# An antibody Fv against a bacterial FAS1-like dehydratase domain

The target was a bacterial FAS1-like dehydratase domain-containing protein, possibly represented here by a single domain. The site comprised the end of a helix, the tryptophan-bearing loop after it, and neighbouring strands and loops with many charged residues.

Target sequence: MGERRVDVSELKEKWTGWTFDEVRFEIEAEALSEFSLACGETVPRYTDPNDSDFQAAPSYAARFHGRRQMPEGFPVDLATSFDGGKSVEWKAPIRPGDSVVARSHIHDIFEKTGRSGGMMFIVHRMEFSNQDDQLVAIVDWKMIQKLK

Starting antibody Fv: VH: DVQLQESGPSLVKPSQTLSLTCSVTGDSISDGFWSWIRKFPGNRLEYMGYVAYDGNTYYNPSLKSRISITRDTSKNQYYLDLNSVTTEDTATYYCANLNRYYWGQGTLVTVSA VL: DIVLTQSPATLSVTPGNSVSLSCRASQSVSTNLHWYQQKSHESPRLLIKYASQLASGIPSRFSGSGSGTDFTLSINSVETEDFGMYFCQQQQPKPPTFGGGTKLEIK

A model of the two together, with the target as the first chain:
Amino acid sequence: MGERRVDVSELKEKWTGWTFDEVRFEIEAEALSEFSLACGETVPRYTDPNDSDFQAAPSYAARFHGRRQMPEGFPVDLATSFDGGKSVEWKAPIRPGDSVVARSHIHDIFEKTGRSGGMMFIVHRMEFSNQDDQLVAIVDWKMIQKLK
Amino acid sequence: DVQLQESGPSLVKPSQTLSLTCSVTGDSISDGFWSWIRKFPGNRLEYMGYVAYDGNTYYNPSLKSRISITRDTSKNQYYLDLNSVTTEDTATYYCANLNRYYWGQGTLVTVSA
Amino acid sequence: DIVLTQSPATLSVTPGNSVSLSCRASQSVSTNLHWYQQKSHESPRLLIKYASQLASGIPSRFSGSGSGTDFTLSINSVETEDFGMYFCQQQQPKPPTFGGGTKLEIK
Repeated sequence: MGERRVDVSELKEKWTGWTFDEVRFEIEAEALSEFSLACGETVPRYTDPNDSDFQAAPSYAARFHGRRQMPEGFPVDLATSFDGGKSVEWKAPIRPGDSVVARSHIHDIFEKTGRSGGMMFIVHRMEFSNQDDQLVAIVDWKMIQKLK
Repeated sequence: DVQLQESGPSLVKPSQTLSLTCSVTGDSISDGFWSWIRKFPGNRLEYMGYVAYDGNTYYNPSLKSRISITRDTSKNQYYLDLNSVTTEDTATYYCANLNRYYWGQGTLVTVSA
Repeated sequence: DIVLTQSPATLSVTPGNSVSLSCRASQSVSTNLHWYQQKSHESPRLLIKYASQLASGIPSRFSGSGSGTDFTLSINSVETEDFGMYFCQQQQPKPPTFGGGTKLEIK
């Protein structure tokens, strides 16, 4: 028996799986250093471009999240949804001179029962790969939609 | 650096199950969506289905109950089983990841008595 | 299923001339349309992603345009290595579908 309201399993089957957006970023030493210093980082490998292991600070991937979109026709009402947070998983260092591509897909759609009824979670995943096609970071953003 | 390689028999008899293996190197099948696609004589391509990072599958409705896609993450391999084949299933079979634009070289499978 | 109709089926061209290949979708796919080249006995090679974005390592003589239902792949000054099959592909909504292809051949 199918529910006459939103069928979360059907949405998951229909809308997960496919990358719908790609954005390329060129990684510059000054940008990495400026970000780390603005965040109060003091460790030389994150702040000093001359450090032999100079690389992006762990929080740097969050800087890339500013172009998130949903696929055209995706049935979500942004006005009635709210931010469920984001998480970052490092896979490899990001270094000056890297060319990083962020690929977005709907990773998962699932339901949880909360105190005020059912809620649908939509996990927007960005996968970041460098110029050698090596995965360097994963950023998940959760959007929450009330089911009423 | 990522390679997808199809393997399996090149000849299958009608009514049997066509079984293929995709071996992946340079990336882990524990992440992403891993597909089978076939090209018929005459160059028509058909998407068959995927197995996802969580083990869930999607199958093209055109293949319905005939298709099964499974995986073995410890071997970094995923598999195609196509049941009850006919000569209409003669095609070059590809493993692919459409989100990363990876394609294998393809393997021709002929279905013939 | 989304039907992708490519035209022409075959296109004969002298190297150095420019060509345009058409892909028409049966319903809107926005810009979620990709172009591939496939030569005999090779795997497909991505040329254009998302209607107009040149894929890594692809010569700038290739370009793509269009949105919605009408898409064009252009090759400016065709070179001998460009002969082969070209097909368009969409993947949202499911299932992914492919165009019937355009064969680019020397004439």

Residue numbers run sequentially along each chain and follow no antibody numbering scheme. All structures and outcomes here were computed predictions, and none was measured in a laboratory. Each variant was made from the current lead, initially the starting Fv, and compared with it.

## The loop around target Trp18 and its flanks

The first variant combined heavy-chain Asn99Gly and Tyr102Glu, and was predicted to bind more weakly. Both positions lay in CDR-H3. Asn99 had hydrogen-bonded to the backbone of target Gly17 and Thr19 and to the Thr19 side chain, while resting against Trp18 and Thr19. Heavy-chain Tyr102 had touched and hydrogen-bonded to target Asp133. Glycine removed the bonding amide, and glutamate may have been repelled by the aspartate, but the variant could not be placed reliably on the target and the two effects were not separated.

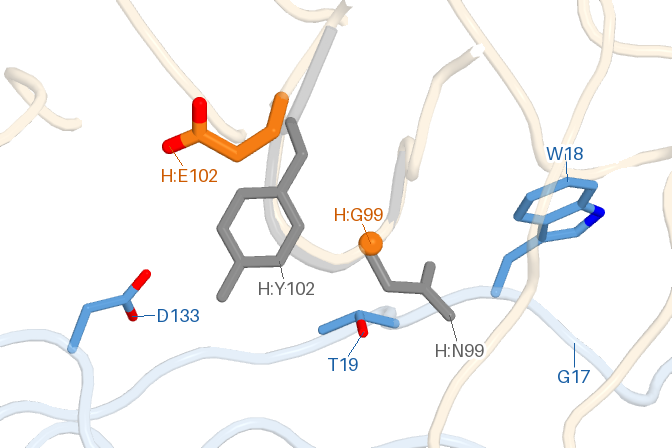
Heavy-chain Asn99Gly and Tyr102Glu laid onto the earlier design's pose, with old side chains gray, new ones orange, and target Gly17, Trp18, Thr19 and Asp133 blue. Only one of the repeated predictions is pictured each time, with dashes for its possible hydrogen bonds; a bond that most other predictions lack is treated as absent in the text.

Heavy-chain Ser35Lys, in CDR-H1, reduced predicted binding. The serine had only grazed target Trp18, and with lysine there was no dependable model of the complex. A long, charged side chain probably had too little room beside the indole ring.

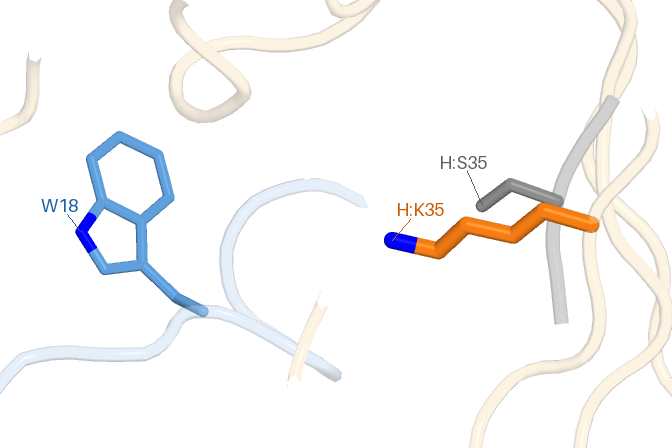
Heavy-chain Ser35Lys beside target Trp18.

A variant pairing heavy-chain Asn56Thr with Asn99Ser was predicted to bind worse. Asn56, in CDR-H2, had made only marginal contact with target Lys12, whereas Asn99 had bonded closely to the target loop. That made the shortening at position 99 the likelier cause, although neither substitution was isolated and the new binding geometry was uncertain.

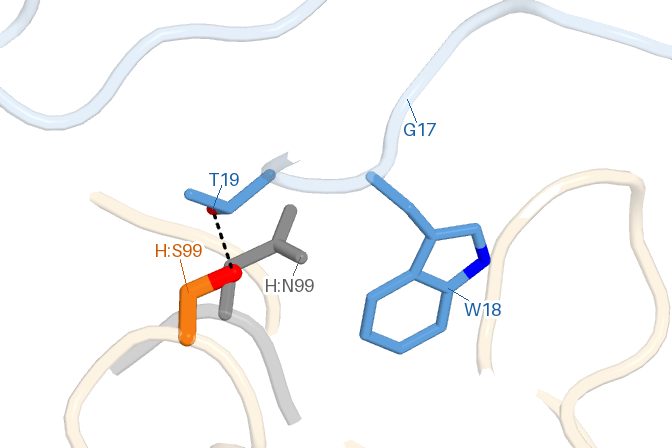
Heavy-chain Asn99Ser with target Gly17, Trp18 and Thr19.

With light-chain Ser30Gln, in CDR-L1, predicted binding was reduced. The serine had sat against target Glu72, in a separate loop, and hydrogen-bonded to it. Glutamine can also donate a hydrogen bond, but its extra length may have suited this close approach poorly. Its own contacts could not be assigned with confidence.

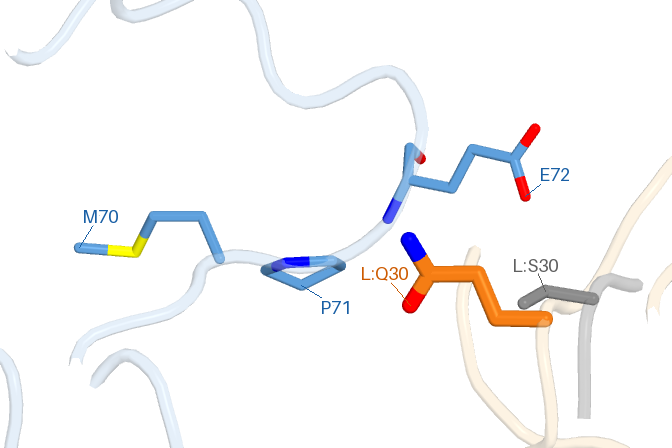
Light-chain Ser30Gln near target Met70, Pro71 and Glu72.

The heavy-chain Asn99Thr variant was predicted to bind more weakly. No trustworthy arrangement replaced the one in which asparagine had bonded to target Gly17 and Thr19. Polarity alone seemed insufficient: threonine's short, branched side chain offered a hydroxyl where the amide had supplied separate donor and acceptor groups.

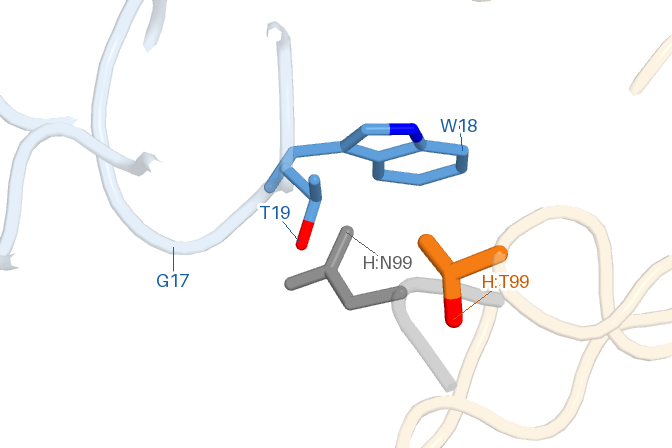
Heavy-chain Asn99Thr alongside target Gly17, Trp18 and Thr19.

Light-chain Tyr50Ala, in CDR-L2, gave a variant predicted to bind worse. The tyrosine ring had lain across target Thr19, Phe20 and Glu22, where the loop entered a strand, and the residue had hydrogen-bonded to the Thr19 backbone. A methyl group could replace neither ring nor hydroxyl, which plausibly explained why the complex was no longer well defined.

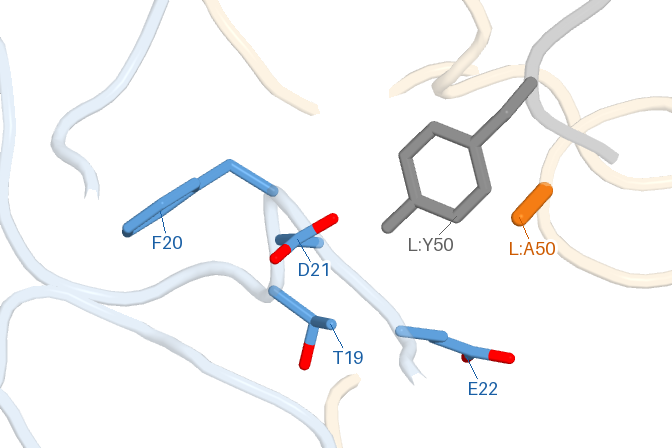
Light-chain Tyr50Ala with target Thr19, Phe20, Asp21 and Glu22.

Heavy-chain Asn99Gly, made on its own, reduced predicted binding. Without the side chain that had engaged target Gly17, Trp18 and Thr19, the Fv's placement was uncertain. This substitution was thus unfavorable even without heavy-chain Tyr102Glu, whose separate effect remained unknown.

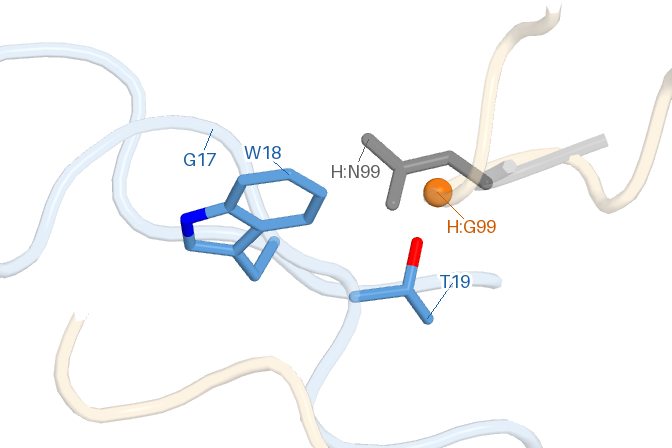
Heavy-chain Asn99Gly at target Gly17, Trp18 and Thr19.

## CDR-H1, CDR-H3 and the neighbouring strands

The heavy-chain Ser35Arg variant was predicted to bind more weakly. As with lysine, serine's faint contact with target Trp18 gave way to a poorly determined complex. Both replacements were long and positively charged, so bulk, charge or both could have been responsible. The starting Fv was still the current lead.

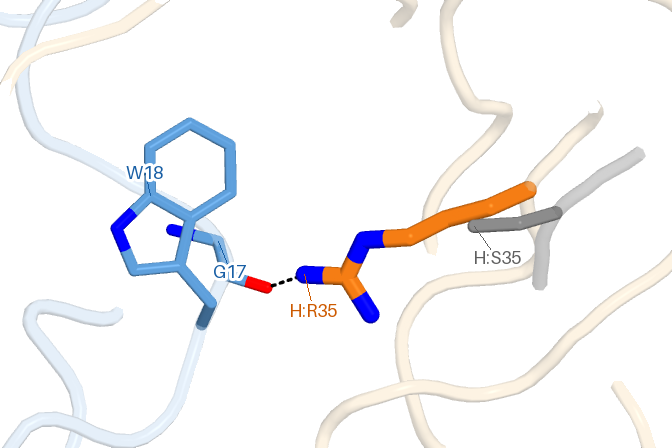
Heavy-chain Ser35Arg near target Gly17 and Trp18.

Heavy-chain Phe33Tyr improved predicted binding, and this variant became the current lead. The CDR-H1 ring lay against target Gly17 and His105 both before and after, spanning the loop and a strand. Elsewhere, heavy-chain Arg100 gained contact with target Arg103 and a salt bridge to Asp133, while heavy-chain Tyr101 lost its packing against target Glu22. Tyrosine preserved the aromatic fit, but its hydroxyl showed no new bond at this stage, so its own contacts did not explain the gain.

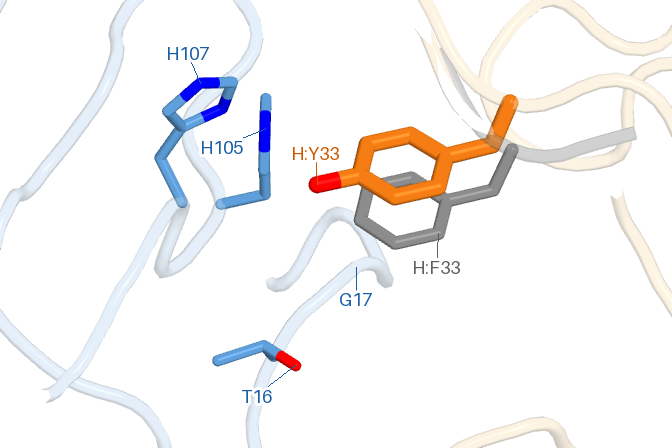
Heavy-chain Phe33Tyr among target Thr16, Gly17, His105 and His107.

Heavy-chain Tyr101His left predicted binding essentially unchanged and was not carried forward. Histidine kept this CDR-H3 position's hydrogen bond to target Glu22, suggesting that either polar ring could serve. Next door, heavy-chain Arg100 gained a salt bridge to target Glu127, moved away from the like-charged Arg103 and lost a hydrogen bond to the Asp133 backbone. Those shifts may have offset one another.

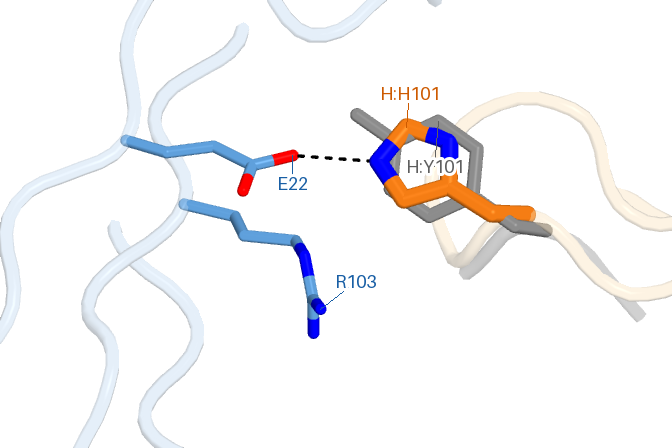
Heavy-chain Tyr101His with target Glu22 and Arg103.

## The rim of the site

With light-chain Asn32Ser and Gln53Thr together, the Fv was predicted to bind more tightly, and both substitutions entered the current lead. Asn32 in CDR-L1 had just brushed target Phe20, as had Gln53 in CDR-L2 with target Glu22. Neither smaller replacement made a persistent target contact. Heavy-chain Tyr101 regained its packing against Glu22, and heavy-chain Arg100 lost its bond to the target Asp133 backbone. Trimming the rim may have helped neighbouring residues settle, but the contacts offered no clear explanation, and neither substitution could be credited alone.

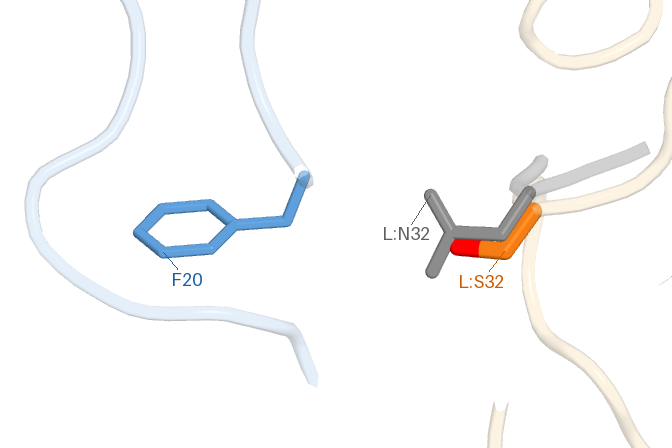
Light-chain Asn32Ser near target Phe20.

Heavy-chain Tyr53Met was combined with light-chain Pro93Leu in a variant that was predicted to bind better and became the current lead. In CDR-H2, methionine stayed against target His107 but gave up tyrosine's hydrogen bond to that residue's backbone. In CDR-L3, where proline had made no lasting contact, leucine reached target Lys14 and Trp15 at the helix end. Their aliphatic and aromatic surfaces were plausible partners for a nonpolar side chain.

Hydrogen bonds also shifted. New ones joined heavy-chain Tyr33 to target His107, heavy-chain Arg100 to the target Asp133 backbone, and light-chain Tyr50 to target Glu22. Those from the light-chain Gln91 backbone to target Trp18 and from light-chain Gln92 to the target Lys14 backbone disappeared. The gain could have come from either substitution or both.

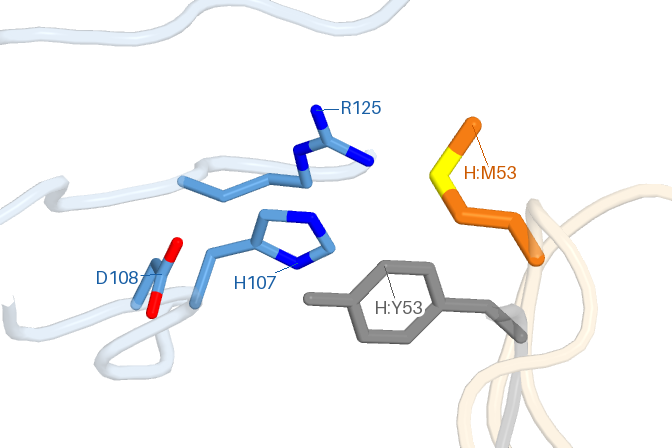
Heavy-chain Tyr53Met with target His107, Asp108 and Arg125.

## CDR-L3 and CDR-H3 at target Trp18

Light-chain Gln91Val reduced predicted binding and was not kept. Both glutamine and valine lay against target Trp18, so the contacts did not account for the difference. Valine's shorter, branched shape may have fitted less well despite its greater hydrophobicity.

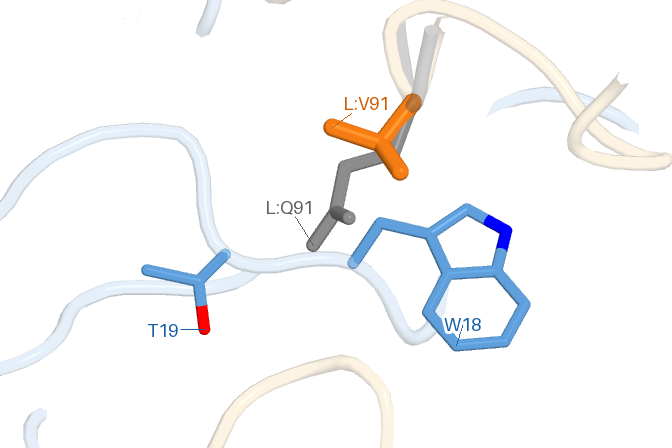
Light-chain Gln91Val beside target Trp18 and Thr19.

Carrying heavy-chain Asn99Ser as its only new substitution, the Fv was predicted to bind far more weakly than the current lead. Asparagine had still been hydrogen-bonded to target Gly17 and Thr19 and nestled against Trp18, whereas serine yielded no convincing bound arrangement. Together with the glycine and threonine variants, this suggested that the target loop called for both the reach and the bonding pattern of the amide.

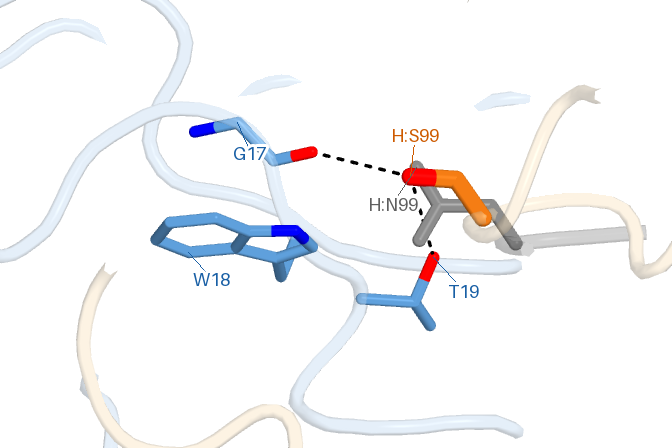
Heavy-chain Asn99Ser next to target Gly17, Trp18 and Thr19.

## The interface as a whole

The best design carried heavy-chain Phe33Tyr and Tyr53Met with light-chain Asn32Ser, Gln53Thr and Pro93Leu. It was predicted to bind far better than the starting Fv, although confidence in its modelled interface was moderate.

Best design: VH: DVQLQESGPSLVKPSQTLSLTCSVTGDSISDGYWSWIRKFPGNRLEYMGYVAMDGNTYYNPSLKSRISITRDTSKNQYYLDLNSVTTEDTATYYCANLNRYYWGQGTLVTVSA VL: DIVLTQSPATLSVTPGNSVSLSCRASQSVSTSLHWYQQKSHESPRLLIKYASTLASGIPSRFSGSGSGTDFTLSINSVETEDFGMYFCQQQQLKPPTFGGGTKLEIK

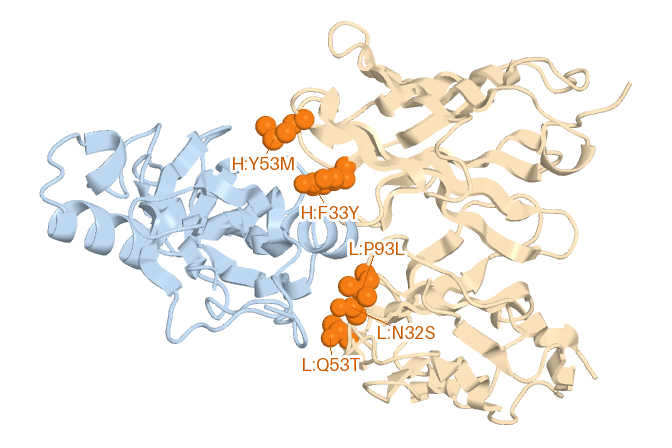
The whole final complex, with the target pale blue, the binder pale orange and side chains that differ from the start as orange spheres.

The predictions favored a binder that surrounded target Trp18 and hydrogen-bonded to the backbone on either side of it. Heavy-chain Tyr47, Tyr50 and Leu98 and light-chain Gln91, Lys94 and Pro96 formed the enclosure, while heavy-chain Asn99 supplied a bonding amide. On the flanks, the favored light-chain residues were tyrosine at position 50, against target Phe20 and Glu22, and a small hydrogen-bonding serine at 30, against target Glu72. In the heavy chain, they were tyrosine at 33, by target His105 and His107, and either tyrosine or histidine at 101, facing target Glu22.

At the rim, the predictions supported substitutions only as pairs: smaller polar residues at light-chain 32 and 53, and nonpolar methionine at heavy-chain 53 with leucine at light-chain 93. They argued against long, positive side chains at heavy-chain 35, against glutamine at light-chain 30, alanine at light-chain 50 and valine at light-chain 91, and most consistently against exchanging heavy-chain Asn99 for a shorter residue.